The starting design was an 89-residue helical minibinder that rested mainly through its third and fourth helices against a bacterial transcriptional regulator of the TraR/DksA family.

The target sequence was: MNTSDKKKISAIIKVQIQALNKEIAELKEFTKPIPLDASIGRVSRMDAINNKAINDAALRDKEKLLKRLERTQDRIDEKDFGRCLKCGKEIPFGRLEYMPHATRCVSCAG

The binder began as: SRAYRDLLRAFRRFERDYERVKDSSPEAVERAIRRALRDLRRLLRKYPENEDIRMQLDATREFIRENPNPSPREIGEKLVAKLRAYLGQ

The predicted pose of the binder on its target:
Amino acid sequence: MNTSDKKKISAIIKVQIQALNKEIAELKEFTKPIPLDASIGRVSRMDAINNKAINDAALRDKEKLLKRLERTQDRIDEKDFGRCLKCGKEIPFGRLEYMPHATRCVSCAG
Amino acid sequence: SRAYRDLLRAFRRFERDYERVKDSSPEAVERAIRRALRDLRRLLRKYPENEDIRMQLDATREFIRENPNPSPREIGEKLVAKLRAYLGQ
């Protein structure tokens, strides 16, 4: 992958990390521990527990993606960046524009 | 992989459907695009953890939203080109 294409992918990663950090911050406000007296208000404690579980799962997924993007940014200057780790073929630039953290081509990713 | 083969087959079907109707009515092109979205949703149910199927569904929806009043042919041409570039075809 040439230097110009690597610069484009690096910029995309930075935009995605910024957006993802905002989403994570918002989700953390919804995953705070549920107080014992939460059922006193308009929302039952069981509804609050169910909403928290949904948000906790989303938070875990986003934090996992954030780590993958950060690792990708650390690797972007490697000579073999943009090659499939399984088969060695070039990952299409059009795929990396959408999924810069991809380490396998579509065929090998399964 | 089975997921890749099914995704490629869905793309090939959309490509054929679009080519067949691209010069007919805007409604026919829109129906071809809606069929492609149904195929992607079906594939996501079959392969719920496949990142590429999920990405293609989300990206196609976003592409359509970002082009609220273009002709259906303009959308179809750009969508075919985008999918081809993503799949390396």
């Amino acid at each position: 992958m040439n230097t110009s294409d690597k610069k484009k992918i690096s910029a995309i990663i930075k935009v995605q990390i910024q957006a993802l950090n905002k989403e994570i911050a918002e989700l953390k406000e919804f995953t705070k521990p549920i107080p014992l007296d939460a059922s006193i208000g308009r929302v039952s404690r069981m509804d609050a527990i169910n909403n928290k579980a949904i948000n906790d799962a989303a938070l875990r997924d986003k934090e996992k993606l954030l780590k993958r993007l950060e690792r990708t940014q650390d690797r972007i200057d490697e000579k073999d960046f943009g090659r499939c780790l399984k088969c060695g073929k070039e990952i299409p630039f059009g795929r990396l524009e959408y999924m810069p953290h991809a380490t396998r081509c579509v065929s090998c990713a399964g | 992989s089975r997921a890749y083969r099914d995704l490629l087959r869905a793309f090939r079907r959309f490509e054929r459907d679009y080519e067949r109707v691209k010069d007919s009515s805007p409604e026919a092109v829109e129906r071809a695009i809606r069929r492609a979205l149904r195929d992607l949703r079906r594939l996501l149910r079959k392969y719920p953890e496949n990142e590429d199927i999920r990405m293609q569904l989300d990206a196609t929806r976003e592409f359509i939203r970002e082009n609220p009043n273009p002709s259906p042919r303009e959308i179809g041409e750009k969508l075919v080109a985008k999918l081809r570039a993503y799949l390396g075809q």

Two acids on the binder's third helix formed salt bridges, Glu51 with target Arg68 and Asp52 with target Arg95. Binder Met55, Ala59, Lys82 and Tyr86 gathered around target Tyr98, while binder Tyr4, Asp52 and Leu87 lay against Val106 in a target loop. All the structures and outcomes here were computed, and none was tested by experiment.

We began with M55V, and predicted affinity went up. On the binder's third helix, methionine had packed against target Tyr98 and Met99, and valine reached both, although binder Ser1 lost a backbone hydrogen bond to target Ser107. Perhaps the shorter, stiffer side chain covered this patch while giving up less freedom of motion. This became the best design so far.

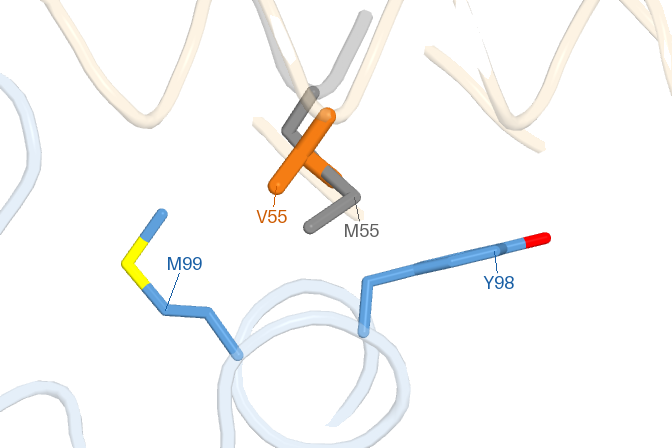
M55V beside target Tyr98 and Met99, with the old side chain gray, the new one orange and target residues blue. Only one of the repeated predictions is pictured each time, with dashes for its possible hydrogen bonds; the description keeps to bonds found in a majority of the models.

For the T60L/L87F design, the modelled interface bound better. Binder position 60 had no steady contact either way. On the fourth helix, Leu87 had packed against target Val106, whereas phenylalanine only grazed Val106 and Pro92. The contacts did not explain the gain, and neither mutation could be credited alone. Both were carried forward.

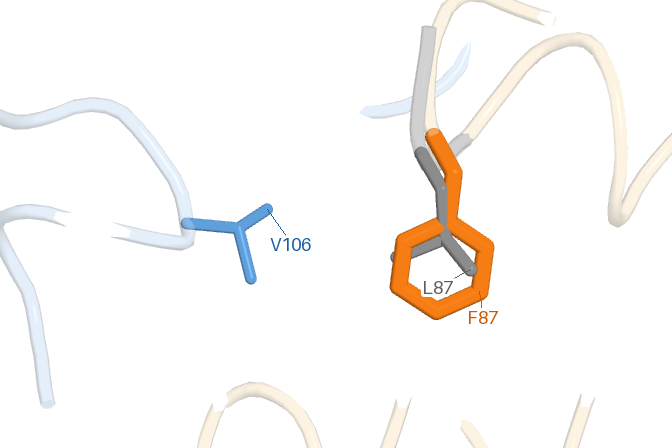
L87F beside target Val106.

With R41E, binding would probably be untouched. This position on the binder's second helix made no lasting contact with the target as arginine or glutamate, which likely made the charge reversal harmless. Arg41 stayed.

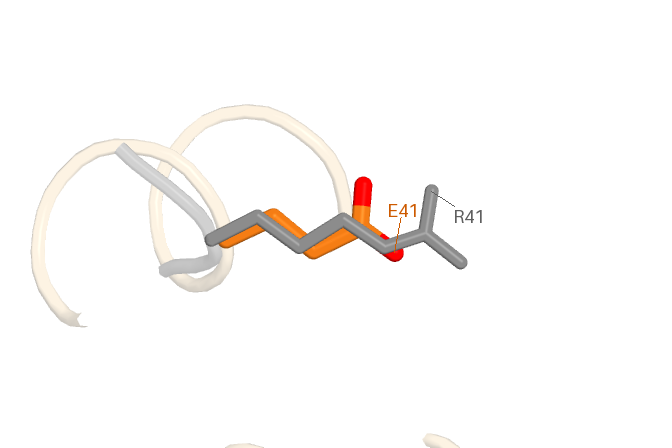
R41E, with no target residue close enough to draw.

Looking at E51P/A85S, the computed verdict was strongly unfavorable. Binder Glu51 had held a salt bridge to target Arg68 and a hydrogen bond to His101; proline kept only its packing on Met99. On the fourth helix, Ala85 had brushed target Pro92, Gly94 and Arg95, and serine now hydrogen-bonded to the Gly94 backbone. Binder Tyr86 gained contacts too. The lost polar pairings may have outweighed these additions, and both mutations were dropped.

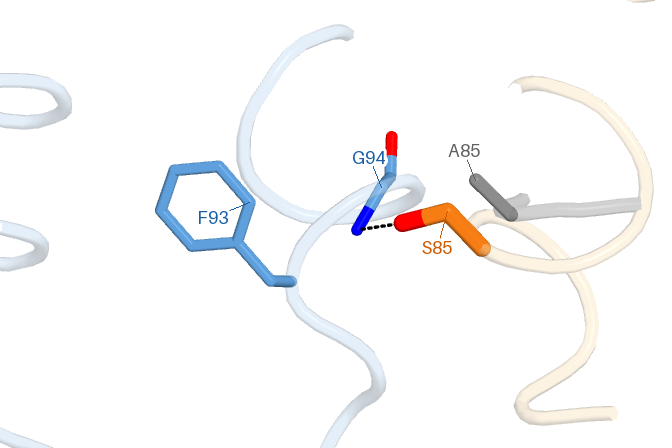
A85S beside target Phe93 and Gly94.

D52Y/Y86E was predicted to be very unfavorable for binding. Binder Asp52 had paired with target Arg95 and touched Val106, while Tyr86 had lain against Arg95 and Tyr98. The binder took a different pose, in which neither replacement held a contact. Removing two partners of Arg95 at once was a plausible cause, and the design was set aside.

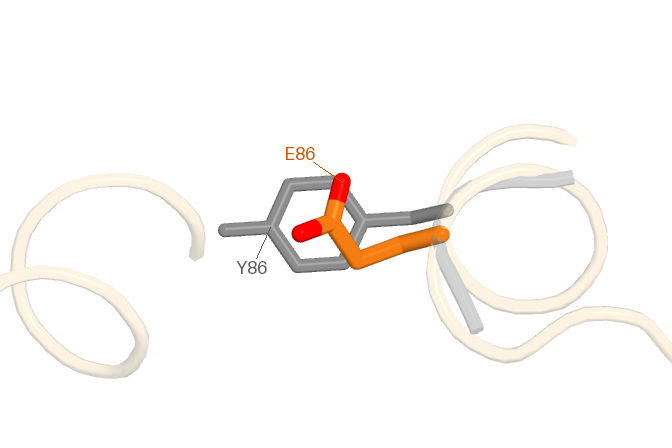
Y86E, with the old binder laid onto the new pose and no target residue close enough to draw.

Predicted affinity for the D52Q design fell sharply. Here the aspartate alone was changed, and no reliable pose emerged. Glutamine can form hydrogen bonds, but it is longer and uncharged, so polarity alone apparently could not replace the salt bridge to target Arg95. Asp52 was retained.

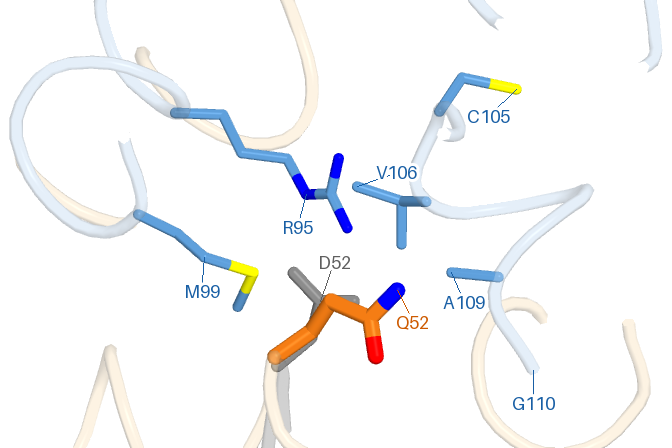
D52Q laid onto the earlier design's pose, near target residues including Arg95, Met99 and Val106.

For A59M, the interface was expected to bind better. Alanine on the binder's third helix already touched target Tyr98, and methionine kept that partner, probably covering more of the ring with its long, flexible side chain. Binder Tyr86 also came to pack on target Val106, while Ser1 left target Gly110. Met59 joined Val55, Leu60 and Phe87 in the best design so far.

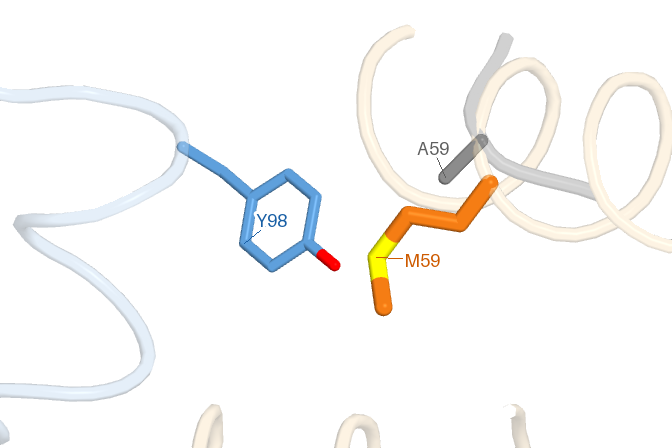
A59M beside target Tyr98.

If M59K/Y86R were made, binding would probably be severely compromised. Both binder residues had packed on target Tyr98, and Tyr86 also on Arg95 and Val106. With the replacements, no pose could be trusted. Two positive charges on a largely nonpolar patch next to a target arginine seemed a poor match, though their separate effects were unknown. Neither was kept.

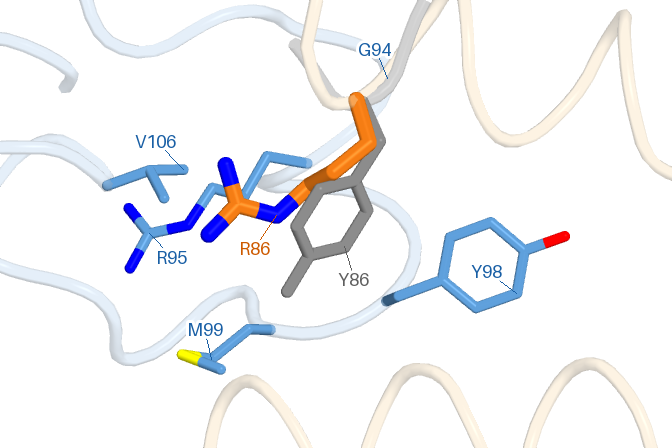
Y86R laid onto the earlier design's pose, near target residues including Arg95, Tyr98 and Val106.

For S71A, the predicted verdict was neutral. This binder loop position did not engage the target with or without its hydroxyl group. Binder Ser1 regained its contact with target Gly110, to no evident effect, and Ser71 remained.

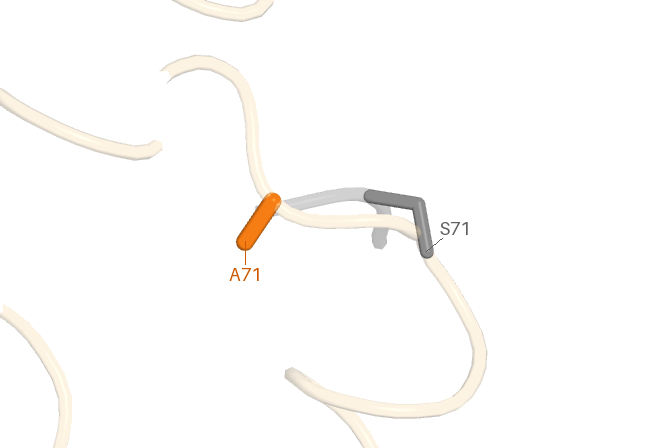
S71A, with the old binder laid onto the new pose and no target residue close enough to draw.

D52A/M59F was computed to be highly unfavorable for binding. The pose changed, and the binder lost both the salt bridge from position 52 to target Arg95 and the packing of position 59 on Tyr98. Since replacing Asp52 alone had already been so damaging, this said little about phenylalanine at 59. The pair was discarded.

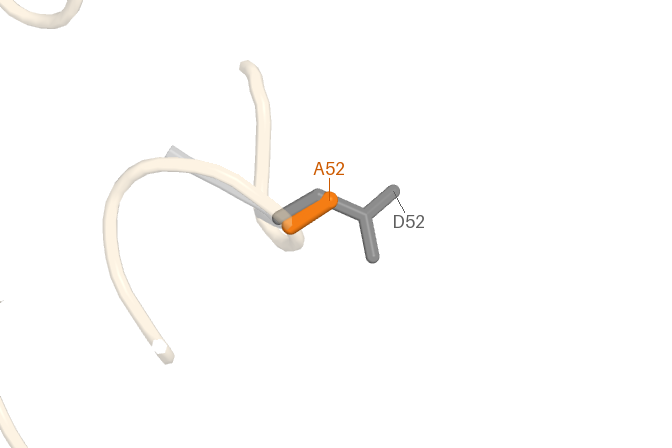
D52A, with the old binder laid onto the new pose and no target residue close enough to draw.

With Y86W, predicted affinity went down. Tryptophan on the binder's fourth helix touched the same target residues as tyrosine, namely Arg95, Tyr98 and Val106, and binder Asp52 and Val55 even added packing on target Met99. The contacts therefore did not account for the decline, though the larger ring may have fitted less comfortably. Tyr86 stayed.

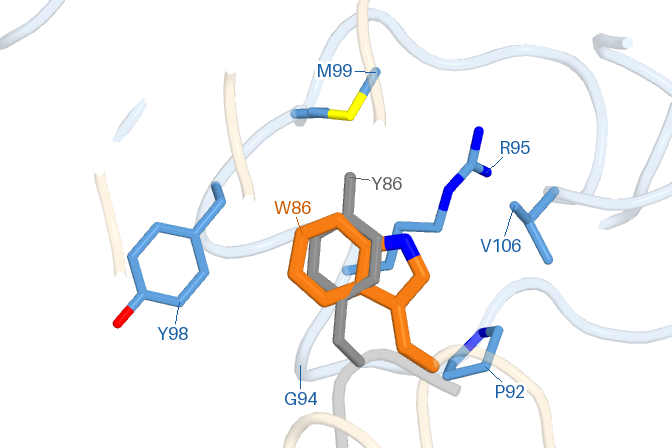
Y86W among target residues including Arg95, Tyr98 and Val106.

For the E51S/Y86I design, the modelled interface bound far worse. The binder shifted to another pose, where neither new residue had a steady partner. Serine presumably lacked the reach and charge to hold target Arg68 and His101, and isoleucine the flat face that tyrosine had offered Arg95 and Tyr98. The loss could not be divided between them, and neither was adopted.

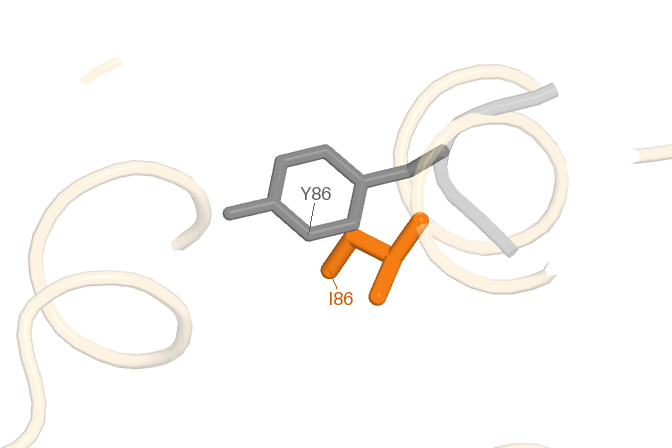
Y86I, with the old binder laid onto the new pose and no target residue close enough to draw.

R41E came up again, now alongside Met59, and binding was expected to be unchanged. As before, neither side chain at this second-helix position engaged the target, and the binder kept its arginine.

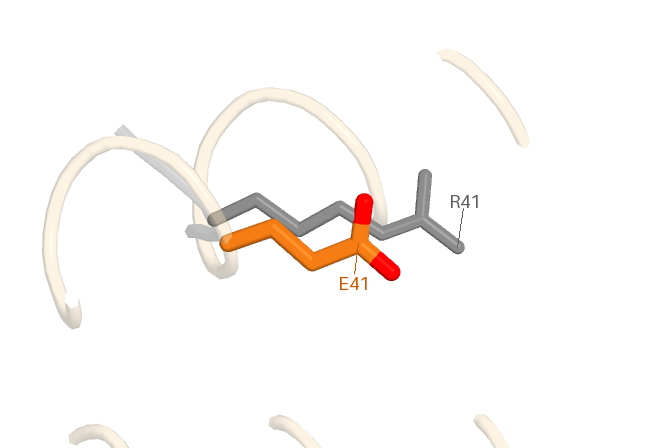
R41E in the Met59 background, with no target residue close enough to draw.

Looking at F63L, the computed verdict was neutral. Although this position lay on the binder's third helix, neither phenylalanine nor leucine held on to the target. A hydrogen bond appeared between binder Lys82 and target Tyr98 without any clear benefit, so Phe63 remained.

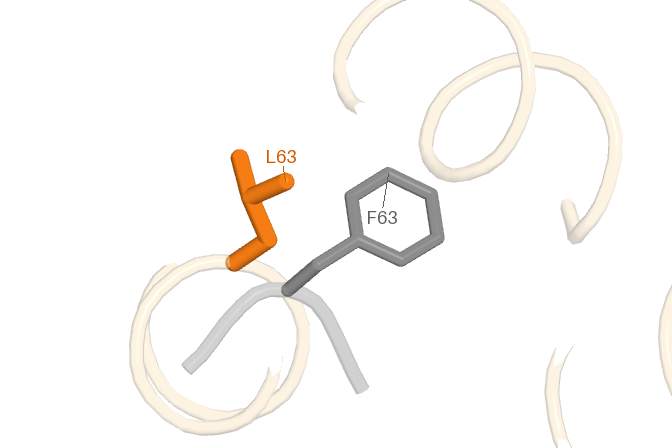
F63L, with no target residue close enough to draw.

E51M was predicted to be unfavorable for binding. Methionine preserved the binder's packing against target Met99 but gave up the salt bridge to Arg68 and the hydrogen bond to His101. Because this mutation came alone, it suggested that the carboxylate itself contributed, in keeping with the proline and serine designs. Glu51 was retained.

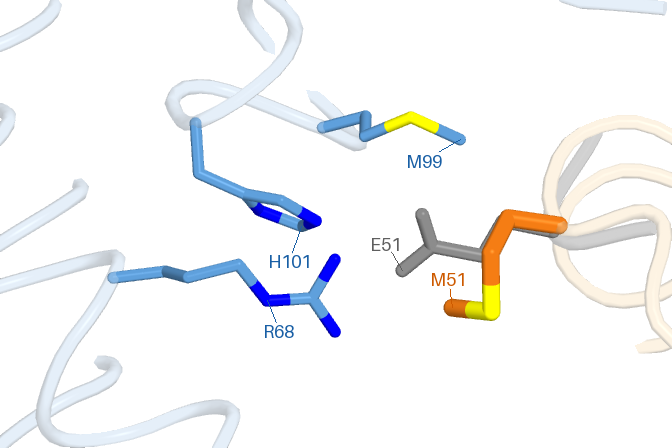
E51M beside target Arg68, Met99 and His101.

Predicted affinity for the M59P design dropped steeply. Proline still touched target Tyr98, and binder Asp58 and Glu62 made new contacts with it, but binder Tyr86 lost its packing on that ring. Proline cannot donate the backbone hydrogen bond that a helix needs, so it may have distorted the third helix and disturbed the fit. Met59 stayed.

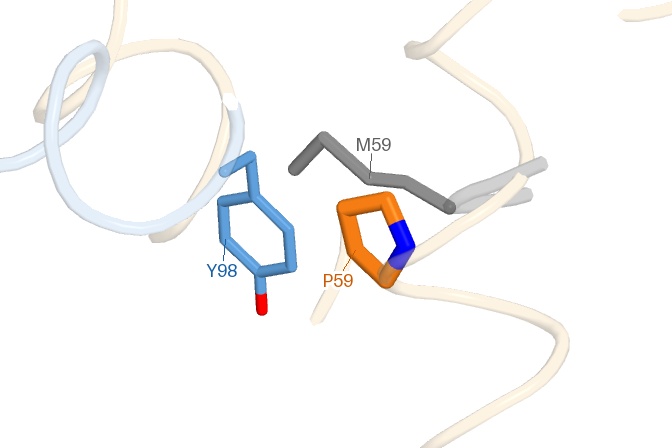
M59P beside target Tyr98, with the old binder laid onto the new pose.

If D52V were made, binding would probably be badly compromised. Valine is close to aspartate in size but has no charge to offer target Arg95. The binder adopted a different pose, with position 52 out of steady contact. Together with the glutamine design, this pointed to the negative charge as the important feature, and the mutation was not kept.

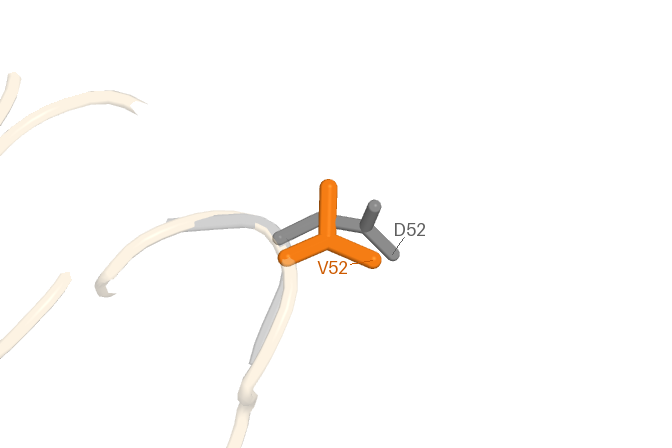
D52V, with the old binder laid onto the new pose and no target residue close enough to draw.

The best design overall carried M55V/A59M/T60L/L87F. It was predicted to bind far better than the start, through a confidently modelled interface.

Its sequence was: SRAYRDLLRAFRRFERDYERVKDSSPEAVERAIRRALRDLRRLLRKYPENEDIRVQLDMLREFIRENPNPSPREIGEKLVAKLRAYFGQ

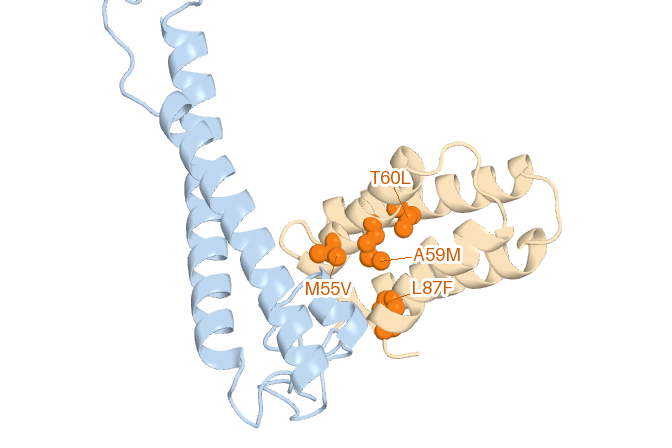
The final complex, with the target pale blue, the binder pale orange and side chains that differ from the start shown as orange spheres.

So what did this target want from a binder? The predictions favored two acidic anchors: Asp52 for target Arg95, and Glu51 for target Arg68 and His101. Around target Tyr98 they favored nonpolar packing, from a compact valine at binder position 55 and a flexible methionine at 59. At 86 they preferred tyrosine, which spanned target Arg95, Tyr98 and Val106. Binder Tyr4 rested on target Val106 and Ser107 but was never varied, and Leu60 and Phe87 were supported only as a pair.

The predictions argued against neutralizing either acid, putting proline at 59, enlarging Tyr86 to tryptophan and, less certainly, bringing positive charges against Tyr98. The mutations tried at binder positions 41, 63 and 71, which made no steady contact with the target, offered no predicted gain.